Side-chain edits to a minibinder against a tail fiber protein

The starting design is an 89-residue helical minibinder that lays its second and third helices against its target, a tail fiber protein or one domain of it.

Target sequence: MQVGTADKLVSLVGLISIFGKRTFTANDYIRIPDVPGGFIVQFGTATTLASGDTIVTFPIPFPNKVLGIHPSQNNSYTNGAWAAYASKSLSSFALSGWTNATTRIAISVDYFAVGY

Starting design: SEKEELKRQAENFLPILERKLKEKKKKKANGEPVDDDIIELLEIAIQIVRIILKMLEAMPDDDSPEAKAVIEAMSGILKALMIIYQTFV

Predicted starting complex, target first:
Amino acid sequence: MQVGTADKLVSLVGLISIFGKRTFTANDYIRIPDVPGGFIVQFGTATTLASGDTIVTFPIPFPNKVLGIHPSQNNSYTNGAWAAYASKSLSSFALSGWTNATTRIAISVDYFAVGY
Amino acid sequence: SEKEELKRQAENFLPILERKLKEKKKKKANGEPVDDDIIELLEIAIQIVRIILKMLEAMPDDDSPEAKAVIEAMSGILKALMIIYQTFV
């Protein structure tokens, strides 16, 4: 219930509008509820490099805080590789891919991040 | 029905979140290391699940495409919260 004395007749369109976007791109976010201060989930894809980090910029900057980032390798290697992140900020993080403790690899990585 | 299933899932998940939050806060009060970001995440998740339950209670009973779209959106949010819980908590 978000409106005054007649609020028991909440429009279903109004409810849909505050629970975020209907159509998404590959690198996008949702805000829950879709109002200032809402919880934000962001997602996308990036590729890592054989040397140095990939800087991943969030679709929008988090206004206040990043609570968690989960990178996941998107590859078909049977021997495995993994993704890692560092240097998070409200607008970005550094992404890397590894085949062992000292060897970087270029892989495709899906991620999601949560915050507000 | 989809509405009843969503309600059941949210009602089952809420106590799981509440118990985990209480556990983390108790450990913090006892001086054990606890990630404050995880406590904050749990608090936010609890509020969203409670909002879902209140909205289900307030929704008119109908089978309109609009009502089904709201149910689907809230179901997706709940599933995302479950994945977020499994990932970070």
């Amino acid at each position: 219930m978000q409106v005054g004395t007649a609020d028991k007749l909440v429009s279903l369109v109004g409810l849909i509008s505050i629970f975020g976007k209907r159509t998404f791109t590959a690198n996008d976010y949702i805000r829950i509820p879709d109002v200032p201060g809402g919880f934000i989930v962001q997602f996308g894809t990036a590729t890592t490099l054989a040397s140095g980090d990939t800087i991943v910029t969030f679709p929008i900057p988090f206004p206040n805080k990043v609570l968690g980032i989960h990178p996941s390798q998107n590859n078909s290697y049977t021997n495995g590789a993994w993704a890692a992140y560092a240097s998070k900020s409200l607008s970005s993080f550094a992404l890397s891919g590894w085949t062992n403790a000292t060897t970087r690899i270029a892989i495709s990585v899906d991620y999601f991040a949560v915050g507000y | 029905s989809e509405k009843e299933e969503l309600k059941r899932q949210a009602e089952n998940f809420l106590p799981i979140l509440e118990r985990k939050l209480k556990e983390k806060k108790k450990k913090k009060a006892n001086g054990e290391p606890v990630d404050d970001d995880i406590i904050e995440l749990l608090e936010i998740a609890i509020q969203i699940v409670r909002i879902i339950l209140k909205m289900l209670e307030a929704m008119p009973d109908d089978d309109s495409p609009e009502a089904k779209a709201v149910i689907e959106a809230m179901s997706g949010i709940l599933k995302a919260l479950m994945i977020i819980y499994q990932t970070f908590v």

On helix 2, binder Asp37 and Glu40 form salt bridges with target Lys65, while binder Leu41, Ile44 and Ile48 cover a largely nonpolar strand surface that includes target Ile32, Phe39, Leu67 and Tyr116. Binder Met55, Glu66, Val70 and Ile77 meet the target's helical residues Leu12, Leu15, Ile16 and Phe19. Near the end of helix 3, binder Ile84, Thr87 and Phe88 rest on the strands around target His70, Phe112 and Val114.

All structures and outcomes described here are computed predictions, and none is a measurement. Each round alters the current lead, initially the starting design, and is compared with it.

The first round makes Q47R, which, per the model, probably impairs recognition of the target. Binder Gln47 has no lasting contact, whereas arginine forms a salt bridge with target Asp34. Elsewhere some contacts form, but binder Met55, Glu66 and Val70 lose target Phe19, Leu12 and Leu15, respectively. The new charge pair may come at the expense of packing against the target's helical patch. The edit is dropped.

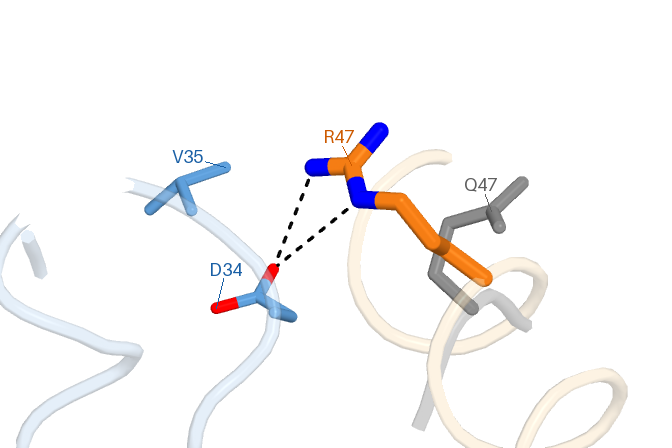
Q47R beside target Asp34 and Val35, with the old side chain in gray, the new one in orange and target residues in blue. Each close-up shows one of several predicted models, with close polar atoms joined by dashes; some don't hold up in repeat predictions, and the text doesn't count them.

With I51K and A73E together, the binder is predicted to grip the target far worse. Originally, binder Ile51 only grazes target Phe19, and Ala73 has no consistent partner. The variant cannot be placed on the target with confidence. Charges near a nonpolar patch could be costly to shield from water, but neither edit can be blamed individually, and neither is kept.

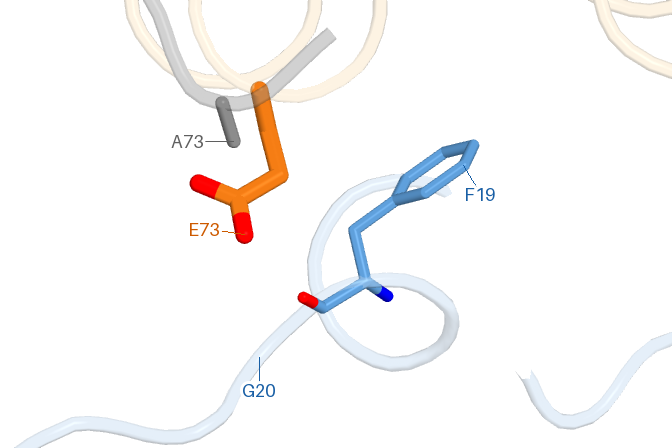
A73E near target Phe19 and Gly20.

Compared with the current lead, the binder carrying D62L shows a large loss of predicted affinity. Binder Asp62 lies in a loop and just brushes target Leu12, and with leucine there the binding mode becomes uncertain. So faint a contact does not explain the loss, although aspartate may help to shape the loop. The starting design remains the lead.

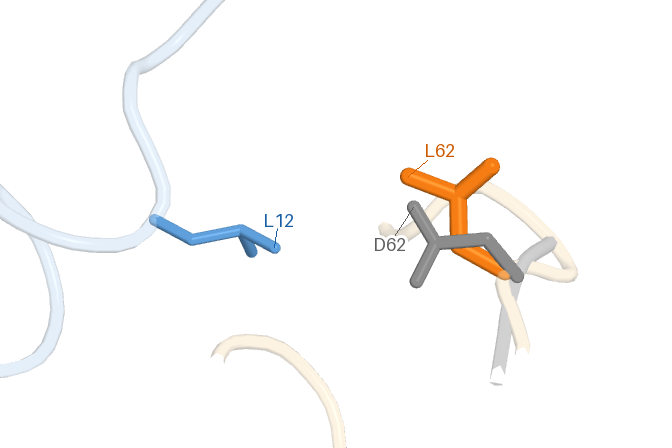
D62L near target Leu12, with the variant laid onto the earlier design's pose.

The next round combines L41M and A80I, which the model suggests probably enhance recognition of the target. Binder Leu41 contacts target Phe39 and Leu67; the longer, more flexible methionine keeps Leu67 and exchanges Phe39 for Val114. Binder Ala80 has no regular contact, while isoleucine lightly reaches target Ile30 and Val41. Either could improve the fit to the nonpolar strands. Both are carried into the new lead.

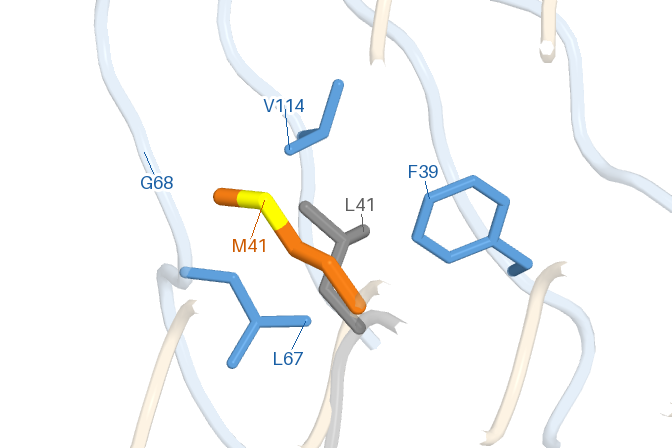
L41M among target Phe39, Leu67, Gly68 and Val114.

With G76A, the modelled binder grips the target about the same. Neither glycine nor alanine at this position in helix 3 holds a contact with the target. Alanine generally suits a helix better, but no benefit is apparent here, and Gly76 stays.

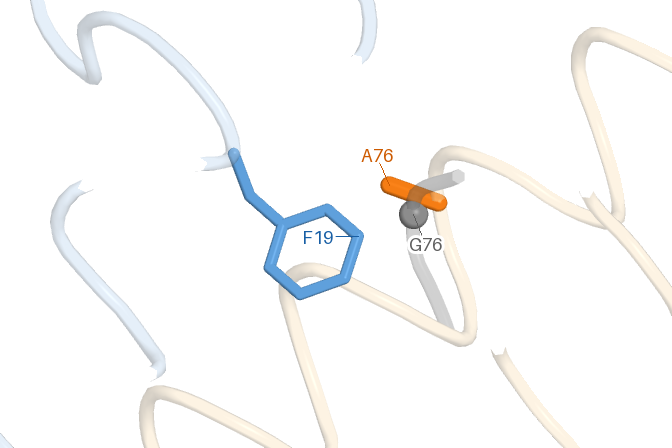
G76A near target Phe19.

Relative to the current lead, K22A brings essentially no change in computed affinity. The position belongs to binder helix 1, and neither lysine nor alanine engages the target, which probably explains why the charge is dispensable. The lead is unchanged.

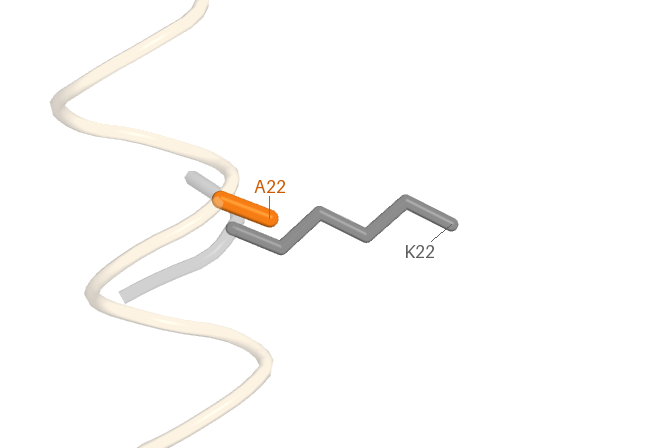
K22A, with no target residue close enough to be drawn.

According to the model, pairing M41L with V70I probably weakens recognition. Restoring binder Leu41 trades target Val114 back for Phe39. Binder Val70 touches target Leu12, Leu15 and Ile16, but the larger isoleucine misses Leu15, and neighboring binder Ala69 loses target Ile16. The cost could arise at either site, so this round does not isolate the value of Met41. Both edits are discarded.

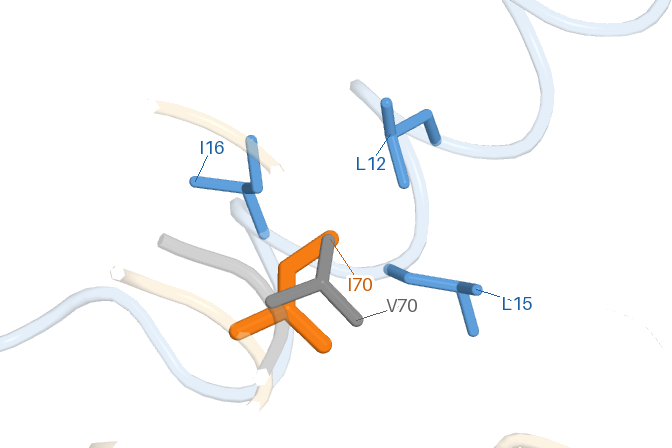
V70I against target Leu12, Leu15 and Ile16.

With I48M and V70Y, the binder is expected to hold the target much less well. Binder Ile48 contacts target Phe39 in the current lead, and methionine adds Ile32. Tyrosine at binder position 70 keeps target Leu12 and Leu15 but gives up Ile16. A bulky ring may fit poorly where valine sits against the target's helix, though the methionine could also contribute. Neither edit is retained.

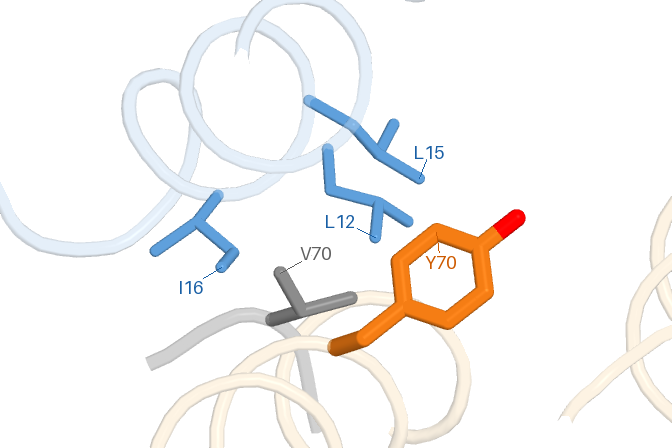
V70Y against target Leu12, Leu15 and Ile16.

Against the current lead, the binder carrying F88W shows a loss of predicted affinity. Tryptophan meets the same target residues as binder Phe88: Gly68, Ile69, His70, Phe112 and Val114. Farther away, binder Glu40 loses its packing against target Lys65, and binder Ala69 separates from target Ile16. The larger ring thus finds no new partner and may shift the binder on the surface. Phe88 is kept.

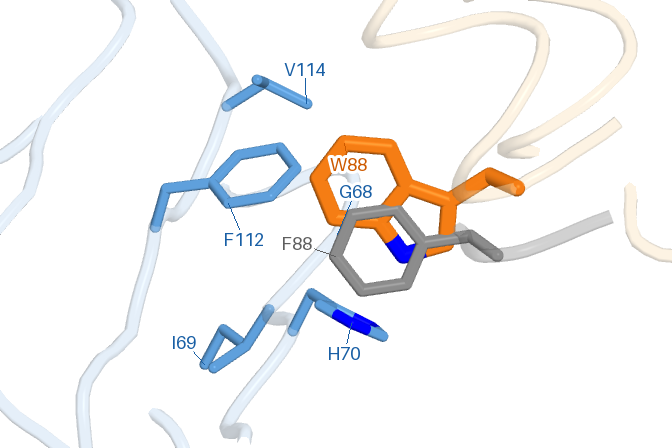
F88W among target Gly68, Ile69, His70, Phe112 and Val114.

Per the model, I77Q probably leaves recognition of the target intact. Like binder Ile77, glutamine lies against target Phe19 and Ile32, and it adds a hydrogen bond to the Phe19 backbone. Binder Ile44, Ile48 and Met74 gain contacts, while Ala69 loses target Ile16. The hydrogen bond may offset the cost of placing an amide in nonpolar surroundings. With no net advantage, Ile77 stays.

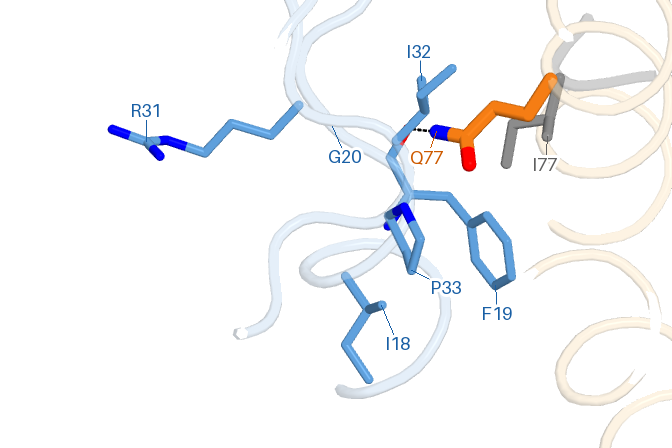
I77Q with target Phe19, Ile32 and their neighbors.

With M55I, the binder is predicted to grip the target better. In the current lead, binder Met55 contacts only target Leu15, whereas isoleucine reaches both Leu15 and Phe19. A branched, less flexible side chain plausibly fits this nonpolar patch more snugly and gives up less freedom on binding. This variant becomes the lead, carrying Met41, Ile55 and Ile80.

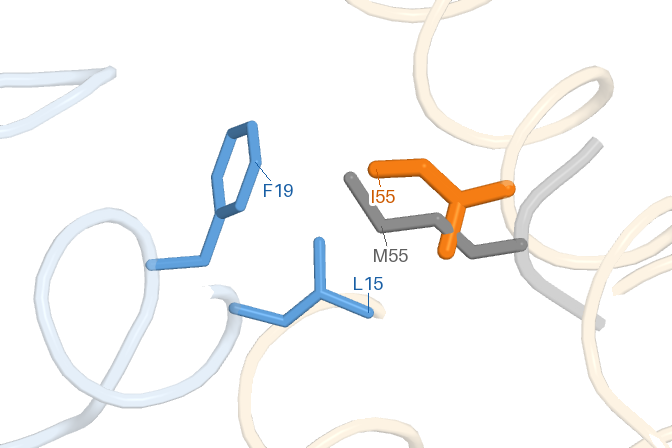
M55I against target Leu15 and Phe19.

In comparison with this lead, the binder carrying Q47R and A73E shows a large drop in computed affinity. Arginine again replaces an unengaged glutamine and pairs with target Asp34. Binder Ala73 now lies against target Phe19 and Gly20, but glutamate retains only Phe19. Among other shifts, the packing of binder Glu40 moves from target Lys65 to Tyr116. A carboxylate seems ill suited to the close approach that alanine allows, but its share of the loss is unknown. Both edits are dropped.

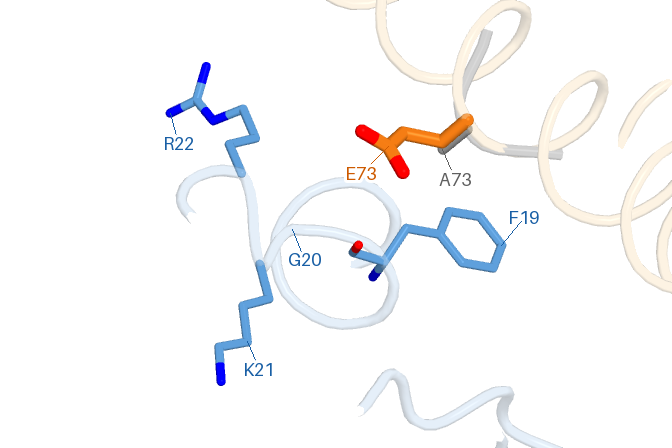
A73E beside target Phe19, Gly20, Lys21 and Arg22.

Q47R alone on the same lead probably impairs recognition severely, according to the model. The salt bridge to target Asp34, absent with glutamine, returns, as does the shift of binder Glu40. Binder Ile55 also loses both target Leu15 and Phe19. Arginine therefore suffices for a large loss without A73E. In every variant that carries it, binder Ile48 moves against target Asp34, suggesting that the charge pair draws helix 2 into a less favorable position. Gln47 remains.

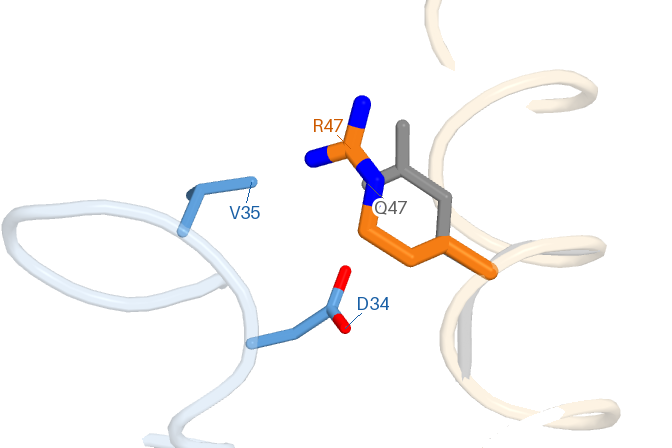
Q47R near target Asp34 and Val35, with the old binder laid onto the new pose.

With D62I and V70T, the modelled grip on the target is worse. In the current lead, binder Asp62 forms a salt bridge with target Lys8, whereas isoleucine finds no stable partner. Binder Val70 contacts target Leu15 and Ile16, and threonine, similar in shape but more polar, keeps only Ile16. Either the missing charge pair or the reduced nonpolar contact could account for the result. The lead is retained.

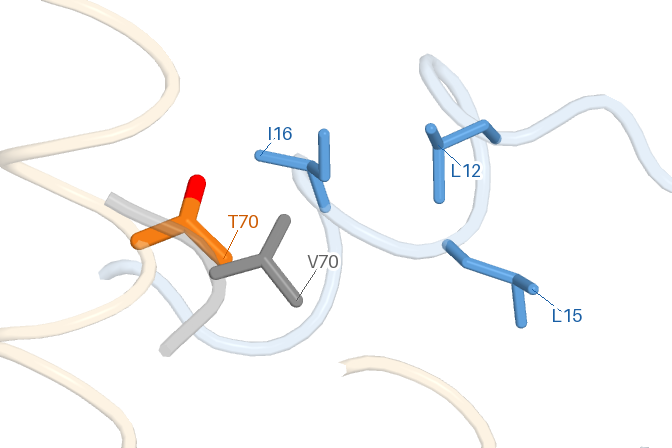
V70T near target Leu12, Leu15 and Ile16.

Relative to the current lead, the binder carrying E72K shows a steep loss of predicted affinity. Neither binder Glu72 nor its lysine replacement has a persistent target contact, and elsewhere binder Ala69 loses target Ile16. That contact also disappears with the neutral I77Q, so it hardly explains this result. Reversing the charge might have a longer-range electrostatic effect. Glu72 is kept.

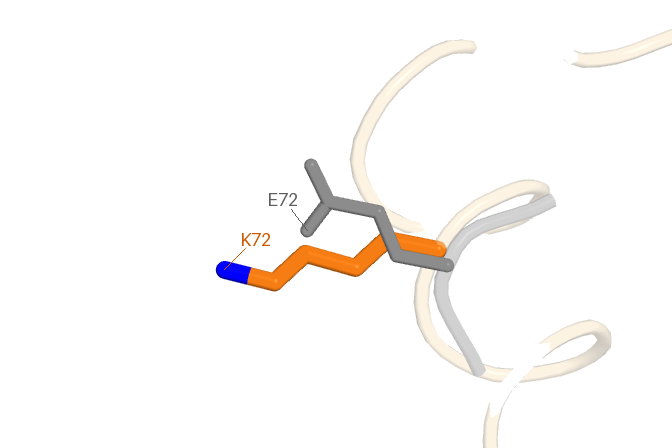
E72K, with no target residue near enough to be drawn.

Per the model, E40V probably impairs recognition of the target. Binder Glu40 lies along target Lys65 and Leu67, forming a salt bridge with Lys65 and a hydrogen bond to Tyr116. Valine touches Leu67 and Tyr116 but can form neither polar interaction, which likely accounts for the loss. The edit is not adopted.

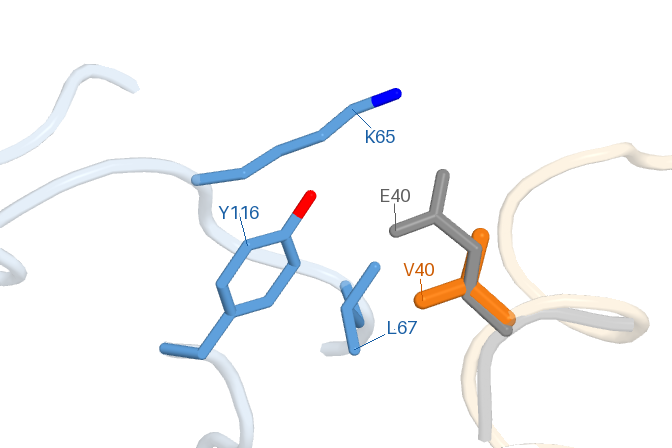
E40V beside target Lys65, Leu67 and Tyr116.

The best design overall carries L41M, M55I and A80I. It is predicted to bind far better than the starting design, and its interface is modelled with confidence.

Final design: SEKEELKRQAENFLPILERKLKEKKKKKANGEPVDDDIIEMLEIAIQIVRIILKILEAMPDDDSPEAKAVIEAMSGILKILMIIYQTFV

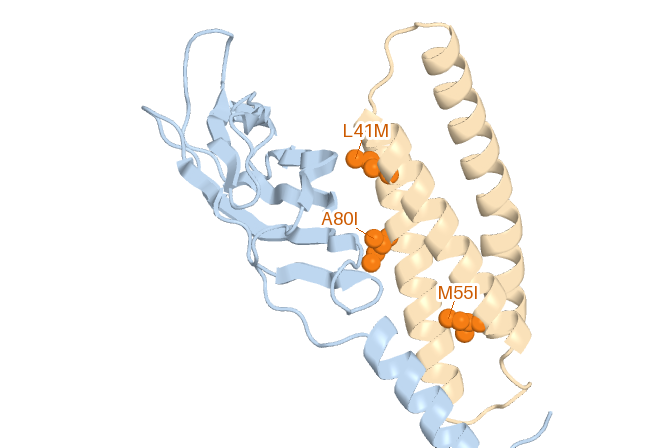
The whole final complex, with the target in pale blue, the binder in pale orange and side chains that differ from the start as orange spheres.

For this target, the predictions favor a well-fitted nonpolar face flanked by acidic residues. On the target's strands, binder Met41, Ile44, Ile48 and Ile84 cover Ile32, Phe39, Leu67, Val114 and Tyr116, with Met41 and the lightly engaged Ile80 supported only as a pair. Binder Thr87 and Phe88 meet the region around target His70 and Phe112, where phenylalanine is preferred to tryptophan. The target's Leu15, Ile16 and Phe19 are best served by compact nonpolar side chains: binder Ile55, Val70, Ala69 and Ala73. Binder position 77 accepts either isoleucine or a hydrogen-bonding glutamine. At the margins, the predictions favor binder Asp37 and Glu40 facing target Lys65, and binder Asp62 facing target Lys8.

They disfavor arginine at binder position 47 despite its salt bridge, nonpolar replacements at 40 or 62, and lysine at 72. Larger or more polar residues at 70 and charges at 51 or 73 also warrant caution, although these were tested only in combination. Alanine at 22 or 76 makes little difference. A new contact is best judged together with what happens to the rest of the interface.